# Building a Binder for a Hymenobacter DUF4844 Protein

The surface in question is a compact patch where a glycine-bearing loop, a second loop and the start of a helix come together. It is strongly acidic, with a few greasy or neutral spots between the negative charges. The target is a DUF4844 domain-containing protein from Hymenobacter, and the binder is a 65-residue minibinder. Every structure and every outcome described here was computed by a prediction model; none has been tested in the laboratory.

Target sequence: MQTTLFQKLESYVTRNNFPLADWDQRGLMPSSEETQQEMQVALVDFLRFLQSCIATLAPGSKPLTLAVQEYLEEWDIIEFDTEEREYLYDLACEILLIVGVNPDDISI

Starting binder sequence: GMSPADAAEYQQLREQDRELAKRPKRSPEWREEMAEVLRRIATIGERYGLRGPPIRLIEAIEARQ

Predicted structure:
């Protein structure tokens, strides 16, 4: 399970998460390529955090949910505008489902 | 898409959103300014089917909730 989950998370690390079609599908106006690169850096930091967590914490477990809550409270996305933060939170919710964390259990 | 005038205004509003987000204080003046910027973004975005900030978020900012 963890090997498969690690690979699913790695796919987000290596893909383009911000193609024009995905901005359109989410109802958001695209940001500059430079800003998208900065958004990718922030997303990768979250993904690497999760990959580290699932090495020792069970998917869907309460300890994993608590670790995620603490991380997201301090996630360094303050420099992005409202639409960019919405996109990042959309992706974070998709990614949390991969590791069995219900986004409804996260308060941010 | 967006008319050139709306696109220019939308881009200016997004720049204001970003600048306000970087401020370390959340004063009453900041709340009024941020709410106005987000309301204008939402108004323009609605014309073009964009998601935009939720009205409830804007109202919460104004009401300090």
């Amino acid at each position: 399970m963890q090997t498969t989950l690690f690979q699913k998370l790695e796919s987000y690390v290596t893909r383009n998460n911000f193609p024009l079609a995905d901005w359109d599908q989410r109802g958001l106006m695209p940001s500059s390529e430079e800003t998208q690169q900065e958004m990718q850096v922030a997303l990768v930091d979250f993904l690497r955090f999760l990959q580290s967590c699932i090495a020792t914490l069970a998917p869907g477990s309460k300890p994993l949910t608590l670790a995620v809550q603490e991380y997201l409270e301090e996630w360094d996305i303050i420099e992005f505008d409202t639409e960019e933060r919405e996109y990042l939170y959309d992706l974070a919710c998709e990614i949390l489902l991969i590791v069995g964390v219900n986004p409804d259990d996260i308060s941010i | 898409g967006m008319s050139p005038a709306d696109a220019a205004e939308y881009q200016q509003l997004r720049e204001q959103d970003r600048e306000l987000a970087k401020r370390p204080k959340r004063s009453p003046e900041w709340r009024e300014e941020m709410a106005e910027v987000l309301r204008r973004i939402a108004t323009i975005g609605e014309r073009y089917g964009l998601r935009g900030p939720p009205i409830r978020l804007i109202e919460a900012i104004e009401a300090r909730q």

On the target, the patch comprised the loop G27 to S31, the loop I78 to D81, and helical residues including T82, E83, E84, E86 and D90. The binder approached with its first helix, carrying Y10, R14, D17 and R18, and with a loop carrying L50 and R51. M2, near the binder's start, rested on the target's M29. This design was the first template.

## D17->S

D17 sat in the binder's first helix. Its side chain hydrogen-bonded to T82 of the target, both side chain and backbone, and lay against the target's D81, a neighbour of the same negative charge. Serine is smaller and neutral.

For D17->S, predicted binding to the target was far lower. The model gave no trustworthy placement for S17, so its contacts can't be read. Removing the like-charge neighbour evidently did not pay; perhaps serine was too short to keep the T82 bonds. The template stayed as it was.

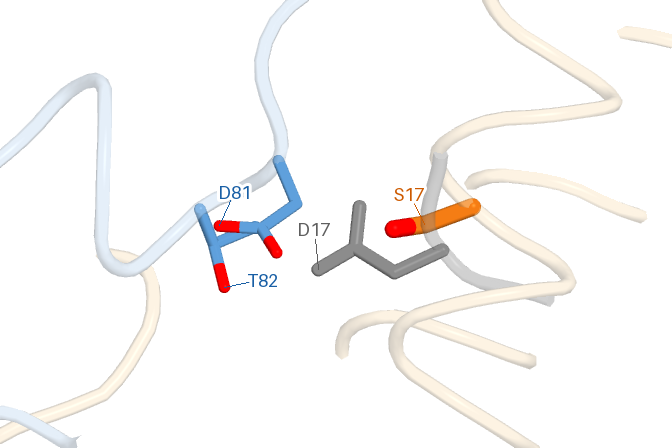
D17->S, with the old side chain in gray, the new one in orange and the target's D81 and T82 in blue. Throughout, dashed lines are the polar contacts of just the one model drawn; only those that persist from model to model count as bonds in the text.

## L50->A and R51->E

Both replacements fell in the binder's second contact loop. L50 lay against the target's M29. R51 paired its charge with the target's E86 and D90, covered G27 and L28, and shared a backbone-to-backbone hydrogen bond with G27.

Once L50->A and R51->E were made, the predicted interaction with the target was undermined. No reliable pose came back. A negative side chain facing E86 and D90 would be expected to repel, and alanine offers M29 less surface, but the pair can't be separated. The template was unchanged.

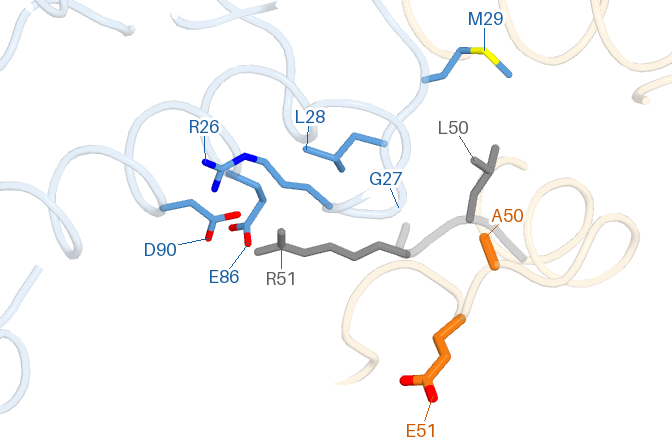
L50->A and R51->E, laid onto the earlier design's pose, with target residues R26, G27, L28, M29, E86 and D90.

## R14->Y and R51->N

R14, in the first helix, made salt bridges to the target's D81, E83 and E84, and hydrogen bonds to S31 and the backbone of M29. R51 held the loop contacts just described.

So, the R14->Y and R51->N variant versus the template: it was predicted to bind far weaker. The new contacts could not be placed with confidence. Both replacements removed a positive charge from an acidic surface, which probably contributed, though the shares are unknown. The template carried on.

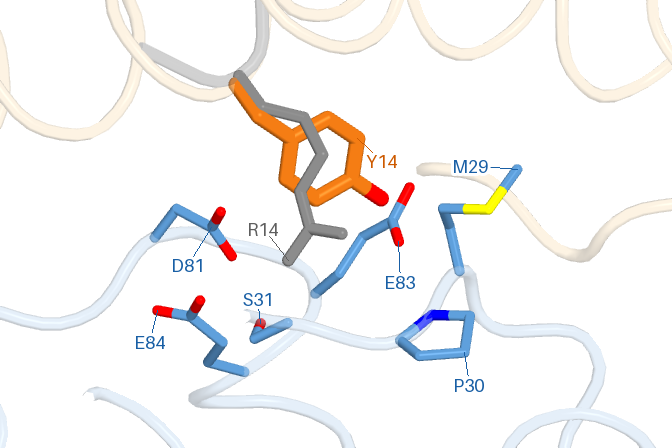
R14->Y, laid onto the earlier design's pose, with target residues M29, P30, S31, D81, E83 and E84.

## L50->F and R51->H

The same two loop positions changed together. L50 had its greasy contact with the target's M29, and R51 its salt bridges to E86 and D90.

For L50->F and R51->H, predicted binding to the target was lower. Again the model did not settle on a dependable pose. Histidine is shorter than arginine and mostly uncharged at neutral pH, so weaker pairing with the acids is a reasonable inference; the effect of phenylalanine remains unresolved. Neither replacement was kept.

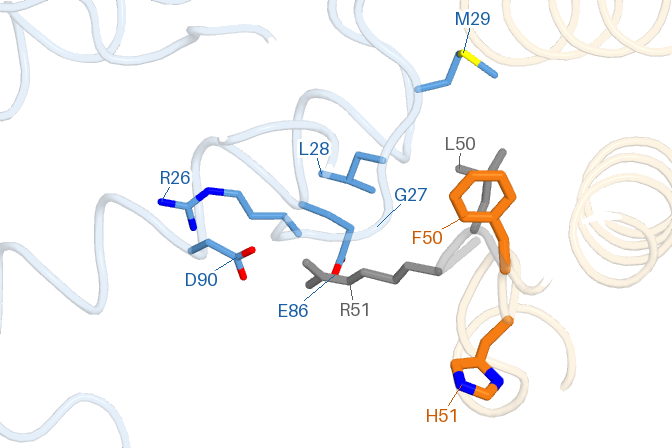
L50->F and R51->H, laid onto the earlier design's pose, with target residues R26, G27, L28, M29, E86 and D90.

## D17->E

Here D17, with its hydrogen bonds to the target's T82, gave way to glutamate: the same charge, on a side chain one carbon longer.

Once D17->E was made, the predicted interaction with the target was severely undermined. No contacts could be read with confidence. Since charge was conserved, the added length is the likeliest culprit, perhaps because it crowded a close-fitting spot. D17 stayed in the template.

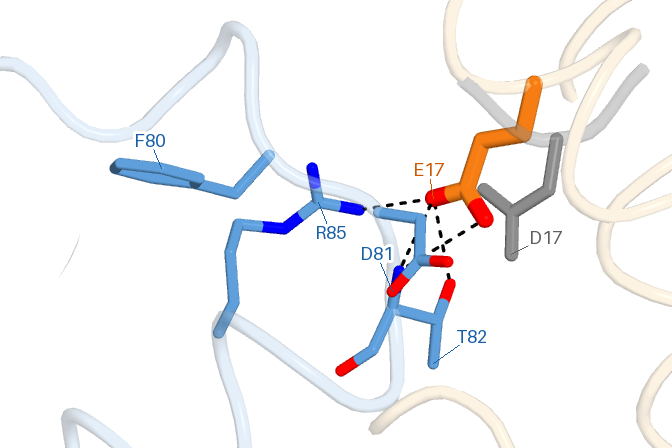
D17->E, with target residues F80, D81, T82 and R85.

## R14->Y and D17->H

These two positions sit one helical turn apart. R14 bridged to the target's D81, E83 and E84, while D17 bonded to T82.

So, the R14->Y and D17->H variant versus the template: the prediction was far weaker binding. The pose was too uncertain to interpret. Tyrosine can't replace arginine's full positive charge, a plausible part of the loss, but the two replacements were not tested apart here. The template held.

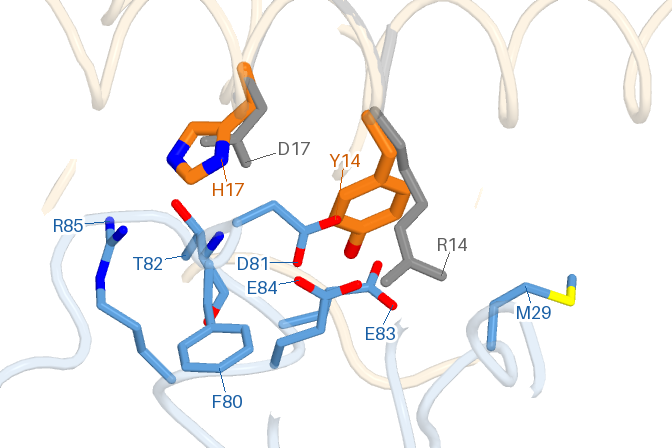
R14->Y and D17->H, laid onto the earlier design's pose, with target residues M29, F80, D81, T82, E83, E84 and R85.

## R14->V

This time R14 changed alone. Its salt bridges to the target's D81, E83 and E84, and its hydrogen bonds at M29 and S31, were all at stake.

For R14->V, predicted binding to the target was far lower. V14 had no confidently modelled contacts. Valine is short, uncharged and unable to hydrogen-bond through its side chain, so it could not take over arginine's polar work. R14 remained.

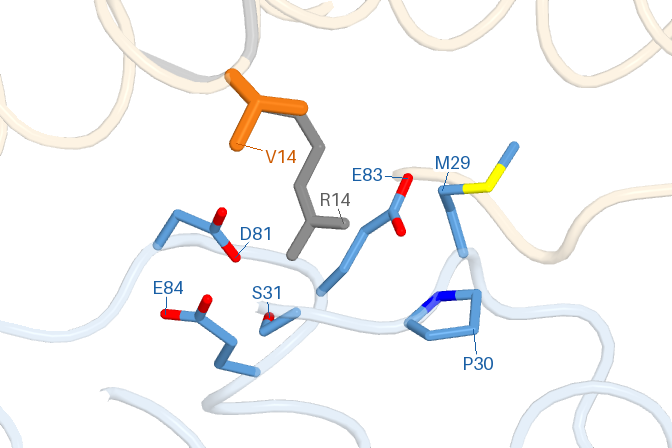
R14->V, laid onto the earlier design's pose, with target residues M29, P30, S31, D81, E83 and E84.

## R23->Q

R23 lay in the loop after the first helix and had no lasting contact with the target. Glutamine keeps the polarity but drops the charge.

Once R23->Q was made, the predicted interaction with the target was greatly strengthened. Q23 did not touch the target either, so the contacts don't explain the gain. Q23 was carried forward into a new template.

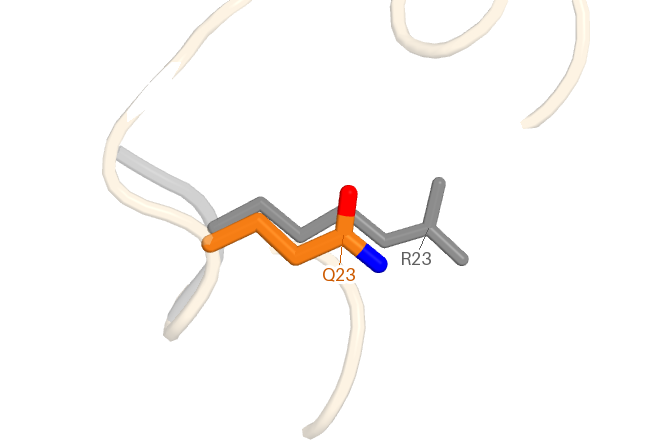
R23->Q, where no target residue is close enough to be drawn.

## R18->K and P54->L

R18, in the first helix, formed salt bridges with the target's D81 and E84. P54, in a loop, rested on the target's E86.

So, the R18->K and P54->L variant versus the template: it was predicted to bind far weaker. K18 still lay against D81, but its salt bridges were gone, and L54 had only a faint contact with E86. Elsewhere, Y10 and R14 came away from E83, and R51 from L28, while M2 and P53 gained contacts with M29 and E83. Poorer charge pairing at position 18 may have mattered, but the effects are entangled. The template kept R18 and P54.

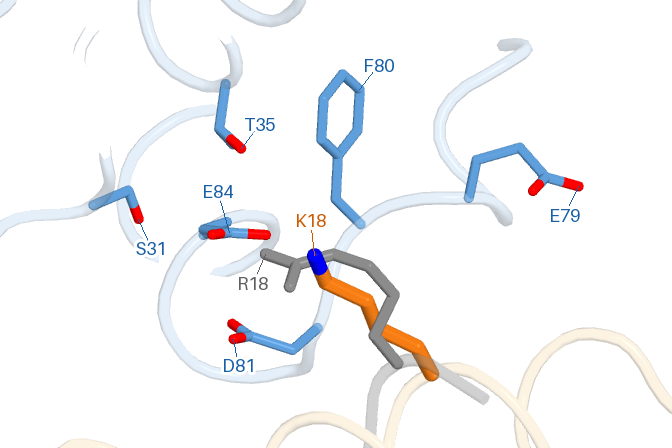
R18->K, with target residues S31, T35, E79, F80, D81 and E84.

## L38->V

L38, in the binder's second helix, lay against the target's T82. Valine is also greasy, but smaller.

For L38->V, predicted binding to the target was far lower. The model offered no firm position for V38. Lost bulk beside T82 is a possible reason, though such a small change leaves the size of the drop largely unexplained. L38 stayed.

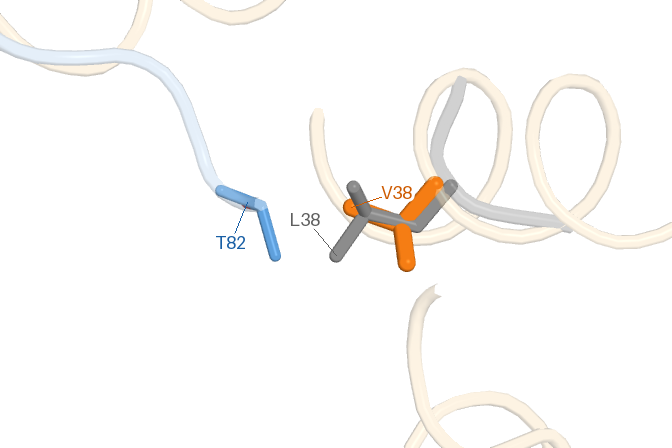
L38->V, with the variant laid onto the earlier design's pose and the target's T82 drawn.

## I41->L and I55->K

I41, in the second helix, only grazed the target's E83. I55, in the third helix, made no consistent contact with the target.

Once I41->L and I55->K were made, the predicted interaction with the target was preserved, about as in the template. Neither new side chain held a lasting contact. That fits two positions at or beyond the edge of the interface. The replacements were not carried forward.

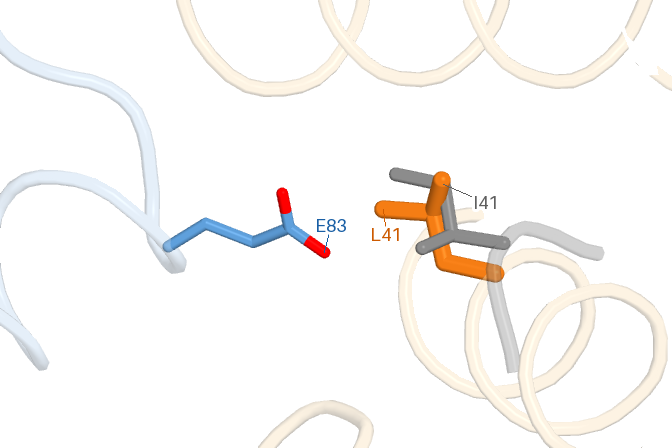
I41->L, with the target's E83.

## L50->Y

L50 now changed by itself. In the current template it lay against the target's G27 and M29.

So, the L50->Y variant versus the template: the prediction was far weaker binding. Y50 kept M29 and reached L28, but left G27. R14 lost its hydrogen bond to the backbone of M29, and both R14 and Y10 lost their packing against E83. M2, P53 and L57 picked up contacts with M29, E83 and E86, without a net predicted benefit. Tyrosine's larger ring probably forced a rearrangement. L50 was retained.

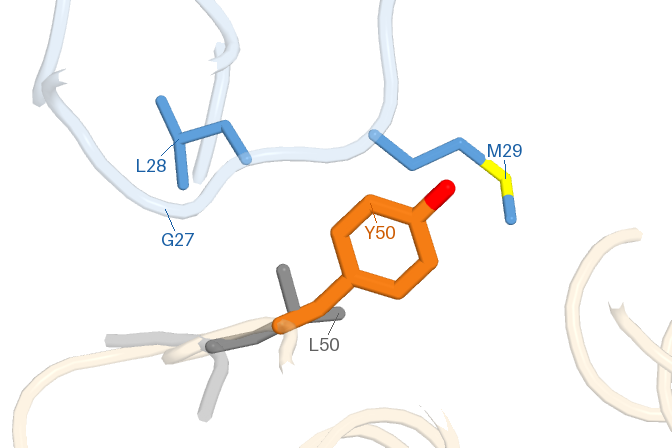
L50->Y, with target residues G27, L28 and M29.

## P54->K

P54, resting on the target's E86, was replaced alone by lysine, which brings a positive charge to an acidic region.

For P54->K, predicted binding to the target was far lower. Yet K54 gained a salt bridge with D90 and a hydrogen bond from its own backbone to E86, and still lay against E86. M2, P53 and L57 also gained contacts. Against that, Y10 and R14 lost packing on E83, and R51 lost L28. The new salt bridge seemingly did not compensate for this disturbance. P54 stayed in the template.

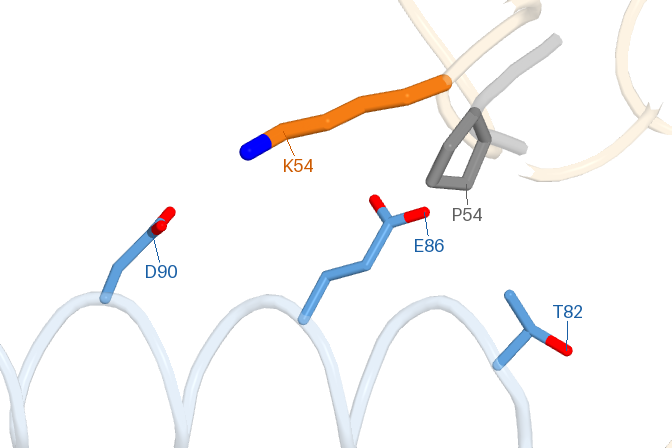
P54->K, with target residues T82, E86 and D90.

## A21->L and E36->R

A21, late in the first helix, had only slight contact with the target's I78, F80 and R85. E36, in the second helix, did not reach the target.

Once A21->L and E36->R were made, the predicted interaction with the target was strengthened. L21 lay against D81 and R85, M2 settled on M29, and R36 remained clear of the target. Leucine's extra greasy surface may have helped, but E36->R came along with it, so the credit is unassigned. Both joined Q23 in the new template.

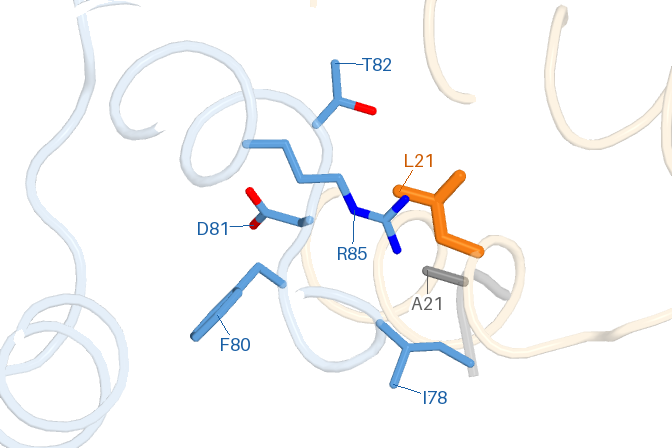
A21->L, with target residues I78, F80, D81, T82 and R85.

## R64->A

R64, near the binder's tail, had no stable contact with the target. Alanine removed its charge and most of its length.

So, the R64->A variant versus the template: they were predicted to bind about the same. A64 made no contact either, consistent with a position outside the interface. The template was unchanged.

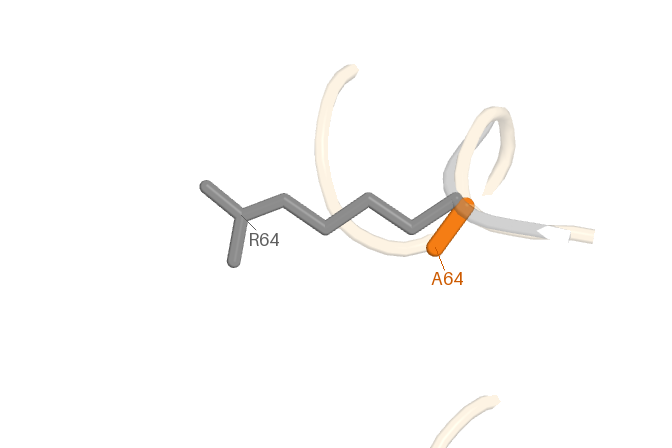
R64->A, where no target residue is close enough to be drawn.

## A7->E and E32->A

A7, in the first helix, and E32, in the second, both lacked steady contact with the target. Together the replacements moved a negative charge from one position to the other.

For A7->E and E32->A, predicted binding to the target was lower. Neither new residue touched the target, so the contacts don't explain the loss. A7 and E32 were kept.

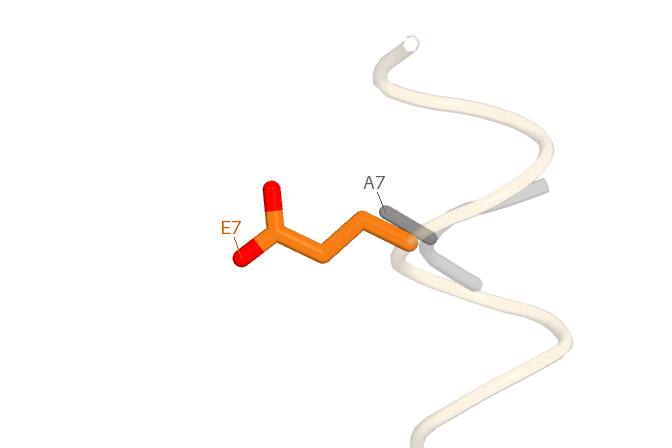
A7->E, where no target residue is close enough to be drawn.

## R56->E

R56, in the third helix, had no lasting contact with the target. Glutamate reversed its charge.

Once R56->E was made, the predicted interaction with the target was preserved, roughly as in the template. E56 stayed out of contact, which fits the small effect. R56 remained.

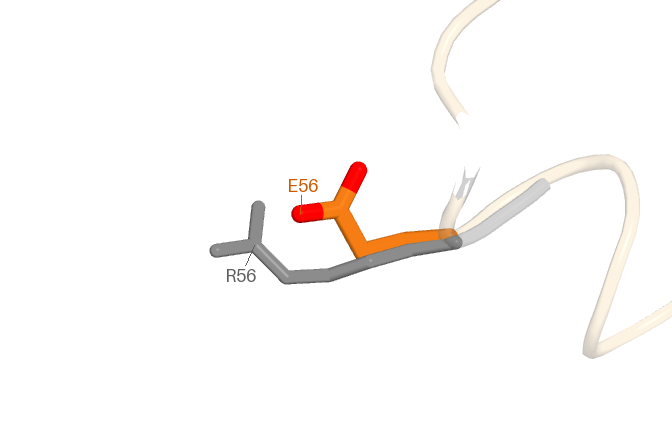
R56->E, where no target residue is close enough to be drawn.

## D17->E and L21->A

D17 hydrogen-bonded to the target's T82 and lay against D81 and T82. L21 covered D81 and R85.

So, the D17->E and L21->A variant versus the template: it was predicted to bind far weaker. E17 kept the hydrogen bonds to T82 but no longer packed there; A21 retained only a slight touch on I78. R18 lost its bond to the backbone of E79, L38 left T82 and P54 left E86, while R14 gained the backbone of P30. Lost packing is a likely factor, with the shares unresolved. The template stood.

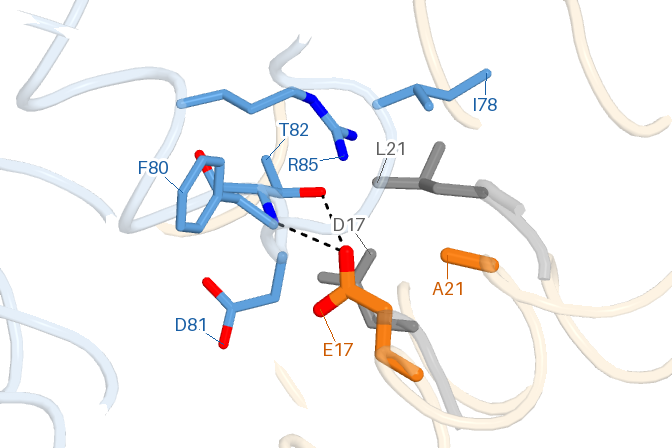
D17->E and L21->A, with target residues I78, F80, D81, T82 and R85.

## The final design

The best design overall carried R23->Q, A21->L and E36->R, and was predicted to bind far better than the starting binder.

Final binder sequence: GMSPADAAEYQQLREQDRELLKQPKRSPEWREEMARVLRRIATIGERYGLRGPPIRLIEAIEARQ

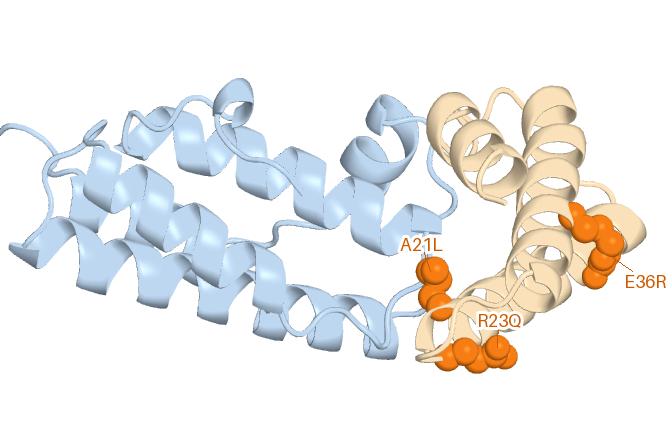
The whole final complex, with the target in pale blue, the binder in pale orange and the side chains that differ from the start as orange spheres.

## What this target wants from a binder

The predictions favored positive side chains facing the acidic patch. R14 had the clearest support: valine alone was far worse, and both tyrosine variants, each with a second replacement, also failed. R18 and R51 appeared to do similar work against D81, E84, E86 and D90, but were only changed alongside other residues.

Position 17 favored aspartate, despite the target's D81 nearby. Serine and glutamate each failed alone, suggesting that both the acid and its short length matter beside T82.

The greasy contacts wanted a close fit. Leucine was favored at 50 over tyrosine, and at 38 over valine. P54 was better left as proline than made lysine, even with a new salt bridge on offer. Leucine at 21 looked useful over D81 and R85, though it was never tested alone.

What to avoid, then, is giving up arginines that face the acids, lengthening D17, or trading a good fit for one extra contact. Positions away from the interface deserve testing too: R23->Q brought a large predicted gain that no contact explains.